Designing a minibinder against a Poribacteria VOC domain-containing protein

Target, a VOC domain-containing protein from Poribacteria bacterium: MEASLWNIGIKVEDLDAEISFFEELGGKLLSRGSRIREDGDHPHALLEFGGTRLFLTPKPVFQDALDHLLMPGLTHAVFEVDDLDEAYQRLTALGTEVLLAPVEISTDFGSRRISFYRSPNGLVFEVMQILESKV

Starting binder: MKKVEDMTFEERQKYLRKIMGNLGKEARAKGNPQFIIIKDIFFEKVQKLDEEKFKETLKELVEKLEETSDLDEIAEWMLEKMREQ

Co-folded model of the target and the binder:
Amino acid sequence: MEASLWNIGIKVEDLDAEISFFEELGGKLLSRGSRIREDGDHPHALLEFGGTRLFLTPKPVFQDALDHLLMPGLTHAVFEVDDLDEAYQRLTALGTEVLLAPVEISTDFGSRRISFYRSPNGLVFEVMQILESKV
Amino acid sequence: MKKVEDMTFEERQKYLRKIMGNLGKEARAKGNPQFIIIKDIFFEKVQKLDEEKFKETLKELVEKLEETSDLDEIAEWMLEKMREQ
Repeated sequence: MEASLWNIGIKVEDLDAEISFFEELGGKLLSRGSRIREDGDHPHALLEFGGTRLFLTPKPVFQDALDHLLMPGLTHAVFEVDDLDEAYQRLTALGTEVLLAPVEISTDFGSRRISFYRSPNGLVFEVMQILESKV
Repeated sequence: MKKVEDMTFEERQKYLRKIMGNLGKEARAKGNPQFIIIKDIFFEKVQKLDEEKFKETLKELVEKLEETSDLDEIAEWMLEKMREQ
């Protein structure tokens, strides 16, 4: 399975403060947006820093897929693949727990199919396929 | 309460937000995190529909909720609706 690291997810307490901090370090804000939820908009930002992308949000989408509360910090790695259906089949054949089967989303930085998994040893990670990129 | 057909657009929005909140609470209580993620994506996509399609989708959702209380069945229905968009 050929995959590349696309971004790292990060839970933050203060999104504006964290954006400013990484910008002072030479990070580049690629995109800023929000997800529409029934209780209001949940903000996020995508930054380029250290040879990869950082996805910052106060409210990670998959928090409820975990058996513990997320603290501010690194949440998960996100791996890009060319064919998410093939990746899904390989991961399930290995007995990997599926936290979210492939589903299409649109964001401010493009559209993609996403999926979440837990390895047999407890590592939560995301595998996704880019459909359209705006960054 | 009013039928979906008889609601204003604002009333339909408020009703949908109440439904999403209640489903989210149920999914958390039952330990079904996949449902929560799918519900959130569904809600976001429905917000982009025009008023007529929004009304139709809300009617179908209400009918689905009357047919089943199984969150996995509801999630599968939500995924199907999103593919139709």

All structures and binding outcomes here are computed predictions, not laboratory measurements.

1. I37M+E44P is predicted to improve binding greatly over the starting binder. Both edits sit in helix 2. I37 rests against target V61, F62 and L100, whereas the longer, flexible methionine reaches F62, A65, L99, L100 and F116. Binder P33 and Q34 also gain target L99, and Q34 hydrogen-bonds to the target V98 backbone. Proline gives up the glutamate's salt bridge to target R35 and hydrogen bond to the I36 backbone, and binder R28 loses its salt bridge to target D64. Better hydrophobic packing plausibly outweighs these losses, though neither edit is isolated. This mutant becomes the parent sequence, on which further edits are made.

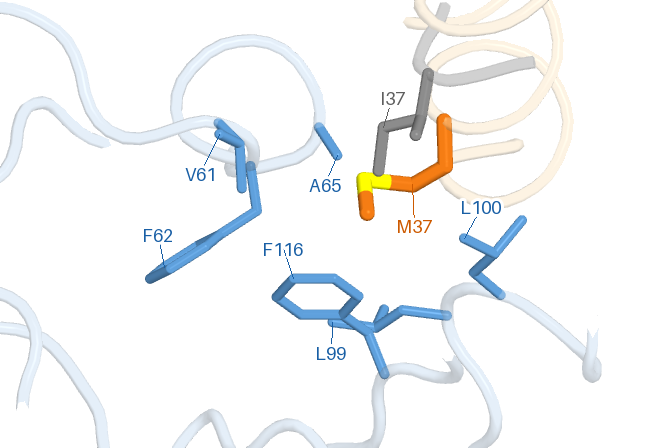
I37M beside target V61, F62, A65, L99, L100 and F116, with the old side chain gray, the new one orange and target residues blue. These views use one predicted model apiece and draw its polar contacts as dashes; the description keeps to bonds found in a majority of the models.

2. For P33L, the predicted verdict is a much weaker binder than the parent sequence. This helix 2 proline lies against target A65 and L99. Leucine keeps only A65, and neighboring binder Q34 loses target V98 and L99. The compact, rigid ring probably helps seat this end of the helix.

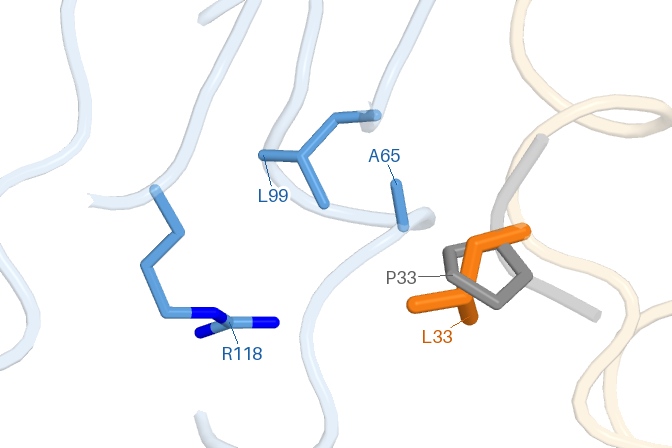
P33L with target A65, L99 and R118.

3. Modeling suggests that M20S+P44I greatly loosens binding. In the parent sequence, M20 in helix 1 leans on target E38, while P44 grazes target I36 and R37. The mutant cannot be placed reliably, so its contacts are unknown. Serine may be too short to replace the methionine's packing, but either edit could be responsible.

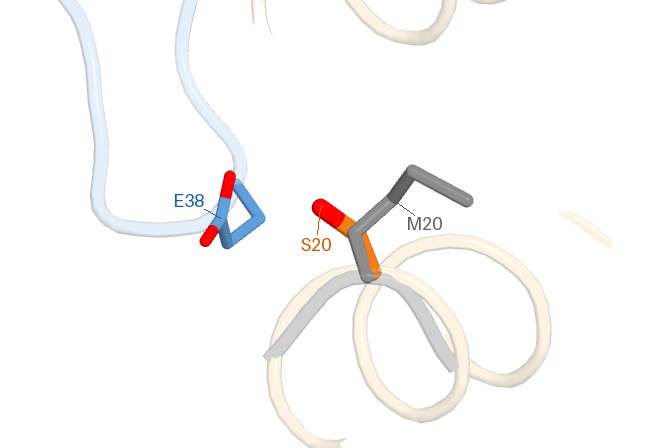
M20S near target E38, with the mutant overlaid on the parent's pose.

4. What D40N+K45R does to predicted binding is reduce it. In helix 2, asparagine keeps D40's packing and backbone hydrogen bond with target R37 but loses the salt bridge. Arginine bonds to the target E104 backbone just as K45 does. The lost charge pair is the likelier cause, even though neutralizing D40 also removes a negative charge near target E38 and D64.

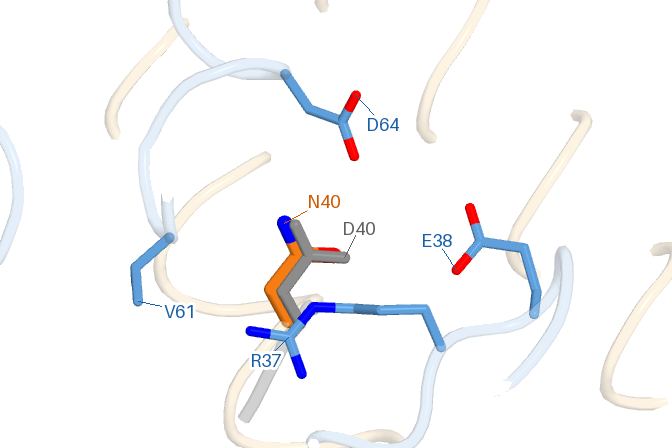
D40N among target R37, E38, V61 and D64.

5. The computed verdict on F43H+P44T+L79Q is a severely impaired binder. F43 in helix 2 normally covers target I36, R37 and E38. Here the binder shifts: H43 hydrogen-bonds to target D16 and R32, T44 bonds to R32, and Q79 in helix 4 loses leucine's faint touch on target V103. Binder R17, M20 and P33 also lose contacts, which the new polar bonds apparently cannot replace.

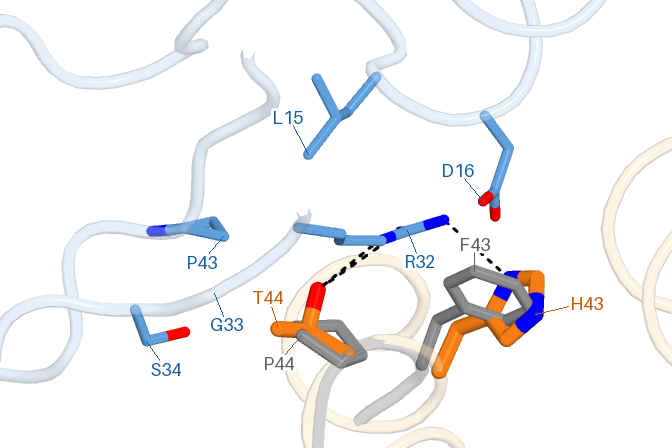
F43H+P44T near target D16, R32 and G33, with the old binder overlaid on the new pose.

6. The model suggests that Q34E+I36E+D40H sharply weakens binding, and it finds no dependable pose. In the parent sequence, these helix 2 residues meet target V98 and L99, D64 and A65, and R37, respectively. E36 would put a negative charge beside target D64, and H40 removes the acidic partner of target R37. Both are plausible costs, but they cannot be separated.

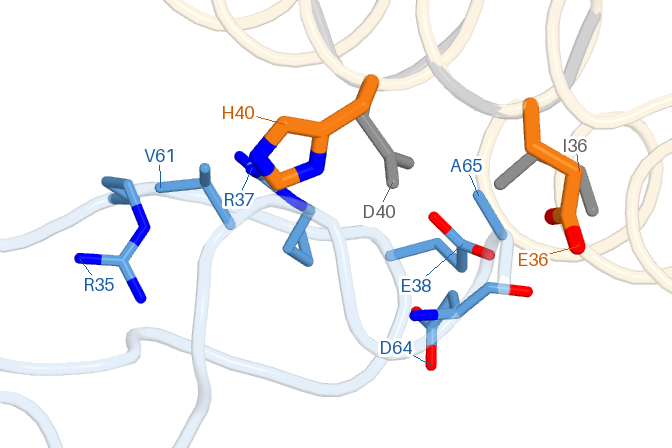
D40H+I36E near target R37, E38, D64 and A65, overlaid on the parent's pose.

7. For binding to the target, I41V is predicted to be beneficial. This helix 2 isoleucine contacts target L100 and I105, while valine, one carbon smaller, sits against V103 instead. The side chain stays branched and nonpolar, so it may simply fit this hydrophobic strand surface more comfortably. I41V joins I37M+E44P in the parent sequence.

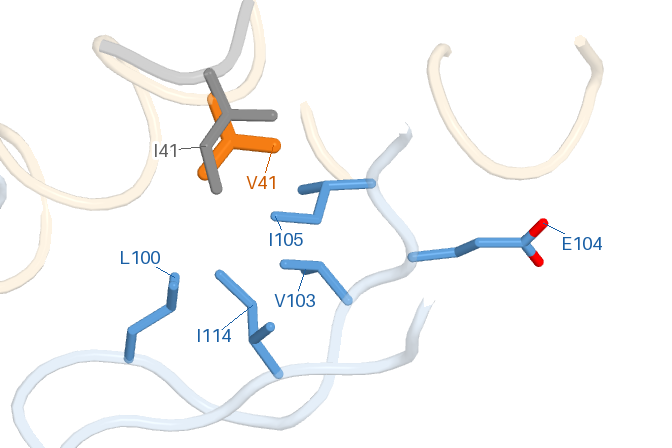
I41V with target L100, V103, E104, I105 and I114.

8. K39M+D40E+P44F is expected to be very harmful to binding. No reliable complex emerges. Methionine cannot form binder K39's salt bridge to target E38, glutamate lengthens the side chain paired with target R37, and phenylalanine adds bulk where proline only brushes the target. Lost charge pairing or crowding along helix 2 could explain the result.

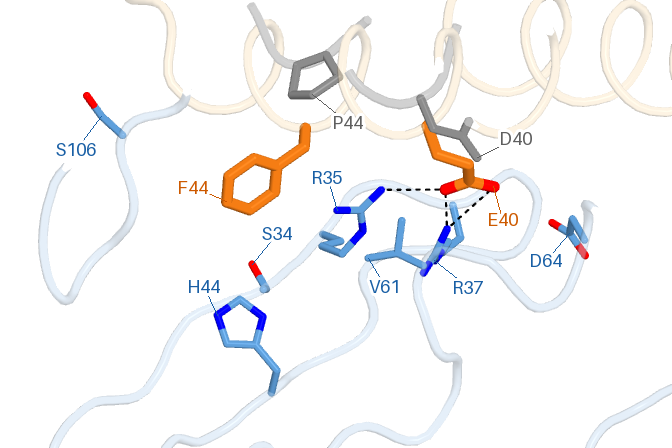
D40E+P44F with target residues including R35, R37, D64 and S106.

9. What Q34N+S69D does, relative to the parent sequence, is lower predicted binding. Binder Q34 hydrogen-bonds to the target V98 backbone and lies against L99. The shorter asparagine bonds to the L99 backbone instead and loses the packing. Binder position 69, in a loop, makes no lasting target contact either way, which points toward Q34N.

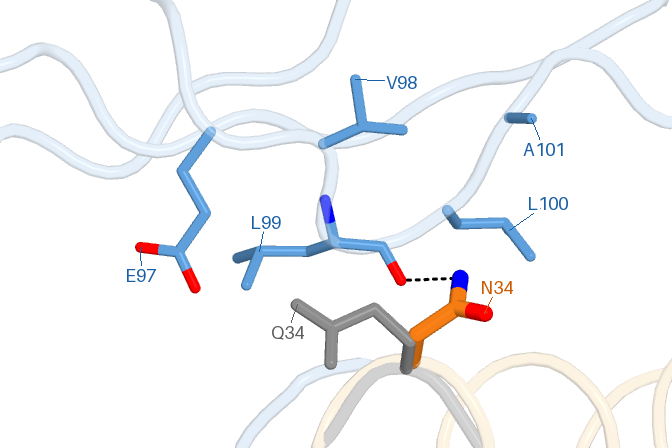
Q34N alongside target E97, V98, L99, L100 and A101.

10. For M20A, the predicted verdict is a far poorer binder. Alanine removes most of the side chain that rests on target E38, and the binder no longer finds a trustworthy pose. That is a large effect for such a modest contact, so methionine may also support the binder's own helices. Losing it could be enough to explain mutant 3.

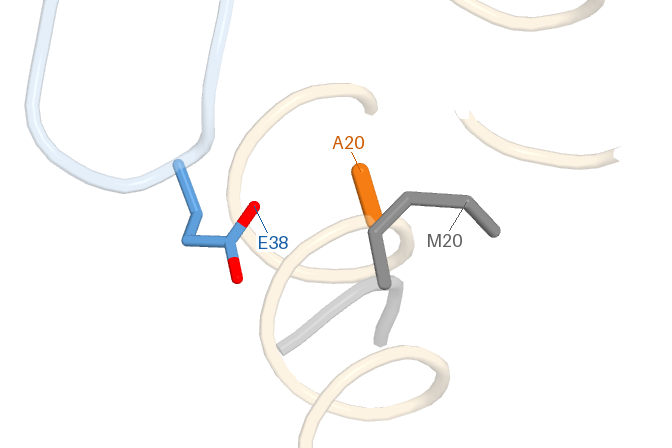
M20A next to target E38.

11. The modeled complex suggests that G21K+V41R+L79V loosens binding greatly. K21 in helix 1 only skims target E38, as glycine does. R41 keeps target V103 and adds packing and a backbone hydrogen bond at E104, while V79 loses touch with the target. The pose shifts, moving binder P33 and Q34 from target V98 and L99 toward D64, L100 and A101. A long, charged side chain may suit this hydrophobic surface poorly, although V41R is not tested alone.

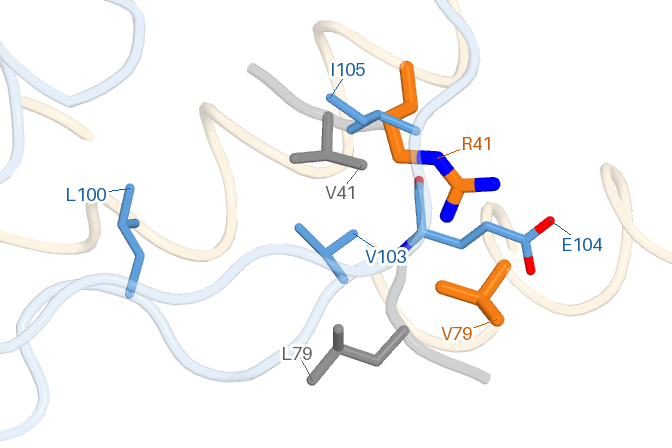
V41R+L79V with target L100, V103, E104 and I105.

12. For binding, E26I+Q34N is predicted to be harmful. Position 26 in binder helix 1 has no stable target contact before or after. N34 again trades the target V98 hydrogen bond and L99 packing for a bond to the L99 backbone, strengthening the suspicion that glutamine's reach matters.

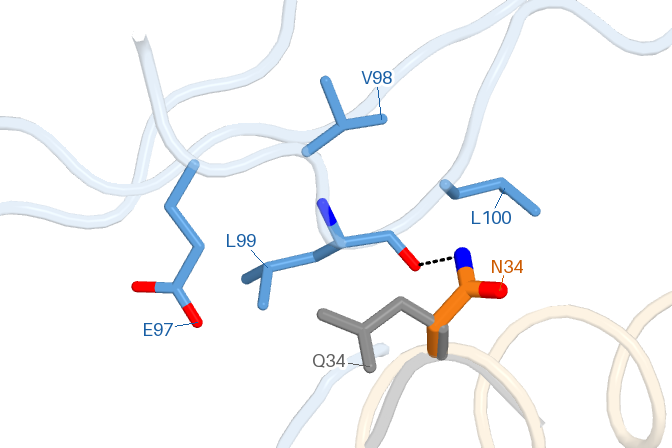
Q34N facing target E97, V98, L99 and L100.

13. What R17I+Q34L+M37T does to computed binding is cut it drastically, leaving no credible pose. Isoleucine cannot reproduce the hydrogen bonds from R17 in helix 1 to the target R37 and E38 backbone, nor can leucine reproduce Q34's bond to target V98. Threonine is small and polar for the patch that M37 fills. Any of these losses could contribute.

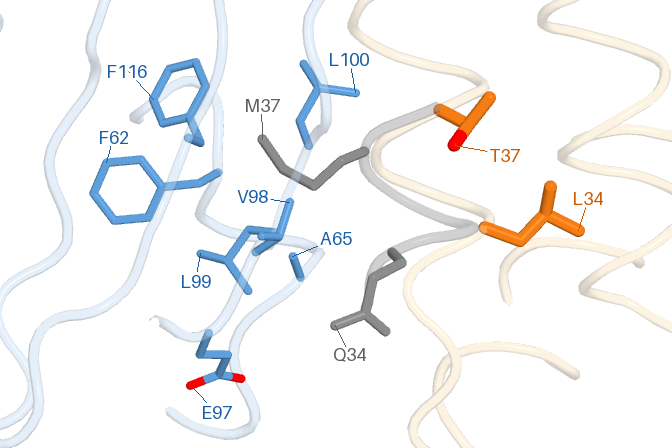
M37T+Q34L near target F62, V98, L99, L100 and F116, overlaid on the parent's pose.

14. The modeled verdict on M20N+I36N+M37W is a badly impaired binder. Its placement is too uncertain to read contacts from. Asparagines replace nonpolar side chains lying on target E38 and on D64 and A65, and tryptophan may be too bulky for the space between target F62 and L99. Given M20A, losing M20 might suffice, so this says little about tryptophan itself.

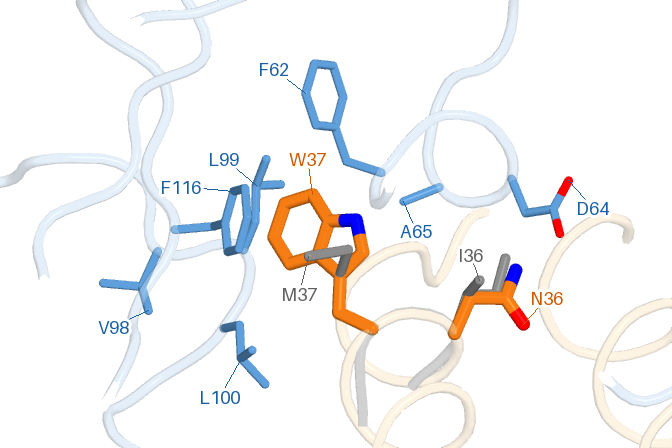
M37W+I36N near target F62, D64, A65, L99 and F116, overlaid on the parent's pose.

15. The modeled complex suggests that Q34N alone loosens binding. As before, asparagine bonds to the target L99 backbone, giving up glutamine's V98 bond and L99 packing. With the edit isolated, shortening this side chain appears sufficient to account for mutants 9 and 12.

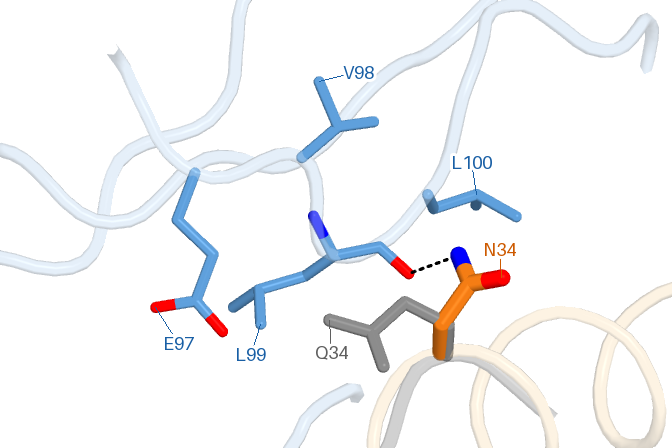
Q34N with target E97, V98, L99 and L100.

16. G21I+I36M+F43H is predicted to be highly detrimental to binding. The binder docks differently: I21 meets target D16, M36 leaves target D64 and A65 for D14, and H43 leaves target I36, R37 and E38 for D16 and R32. Histidine finds those same partners in mutant 5, suggesting that phenylalanine helps hold the parent's pose, though both mutants carry other edits.

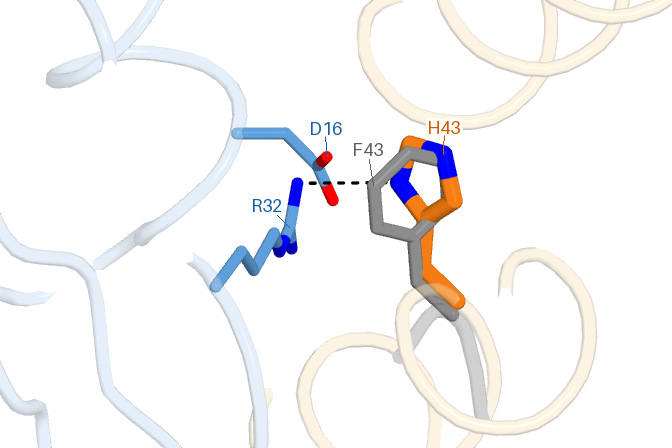
F43H near target D16 and R32, with the old binder overlaid on the new pose.

17. The effect of G21L+Q34L+F43E on predicted binding is a steep reduction, with no well-defined complex. L21 adds bulk near target E38, and L34 lacks the amide that bonds to target V98. E43 replaces an aromatic packing surface with a negative charge beside target E38. Repulsion is plausible, but the edits' individual shares are unknown.

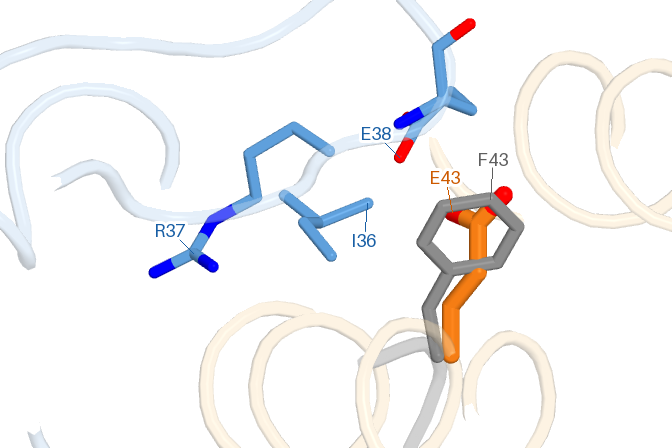
F43E near target I36, R37 and E38, overlaid on the parent's pose.

18. For F35L+I38T+P44E, the predicted verdict is an improved binder. All three edits lie in helix 2. Position 35 makes no persistent target contact, and position 38 only grazes target L100, before and after. The restored E44 rests on target R35, forms salt bridges with R35 and R37, and hydrogen-bonds to the I36 backbone. Binder M37 gains target V61, V41 gains L100, and K48 bonds to the target S106 backbone. Glutamate seems the likeliest contributor, and removing proline may also steady the helix, but no edit is isolated. All three are kept.

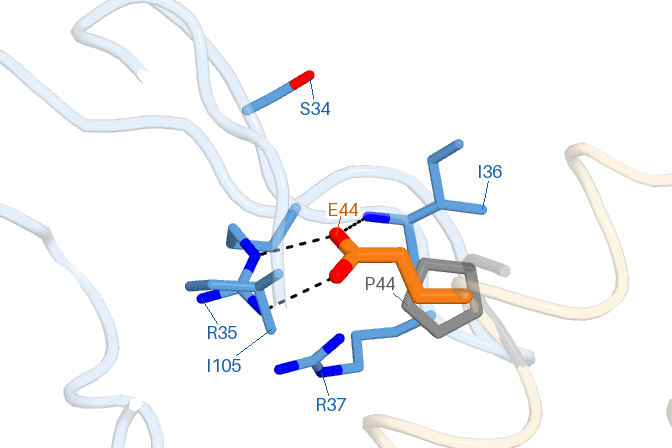
P44E with target S34, R35, I36, R37 and I105.

The best design is mutant 18, which carries F35L+I37M+I38T+I41V relative to the start. It has a confidently modeled interface and is predicted to bind far better than the starting binder.

Final sequence: MKKVEDMTFEERQKYLRKIMGNLGKEARAKGNPQLIMTKDVFFEKVQKLDEEKFKETLKELVEKLEETSDLDEIAEWMLEKMREQ

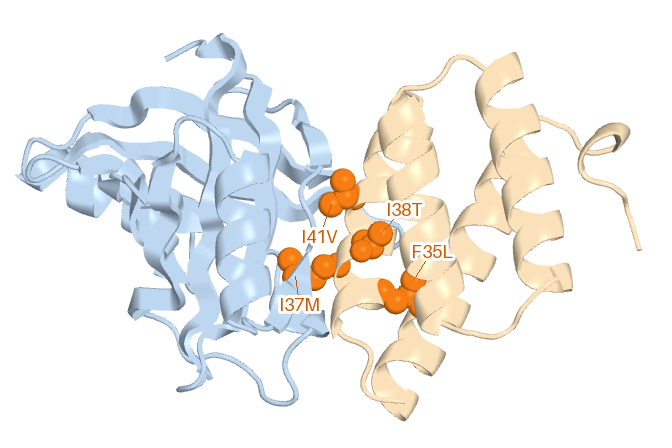
The final complex, with the target pale blue, the binder pale orange and side chains that differ from the start shown as orange spheres.

The predictions favor a binder whose helix 2 combines well-sized nonpolar side chains with acids facing the target's arginines. On the hydrophobic side, that means flexible methionine at binder position 37 against target F62, L99, L100 and F116, and small valine at 41 against target L100 and V103. Single edits support proline over leucine at 33, glutamine over asparagine at 34, and valine over isoleucine at 41.

Around target R35 to E38, the favored binder residues are D40 and E44 for the arginines, K39 for the glutamate, and aromatic F43 for packing. Helix 1 adds R17's hydrogen bonds to the target backbone and M20's long nonpolar side chain. Of this group, only M20 is tested alone.

The predictions argue against shortening binder M20 or Q34, or replacing P33 with leucine. Less directly, the combined edits warn against neutralizing D40, putting polar side chains at 36 or 43, and placing a large charged residue at 41. New hydrogen bonds are a poor trade here when they come with a shift away from the established packing.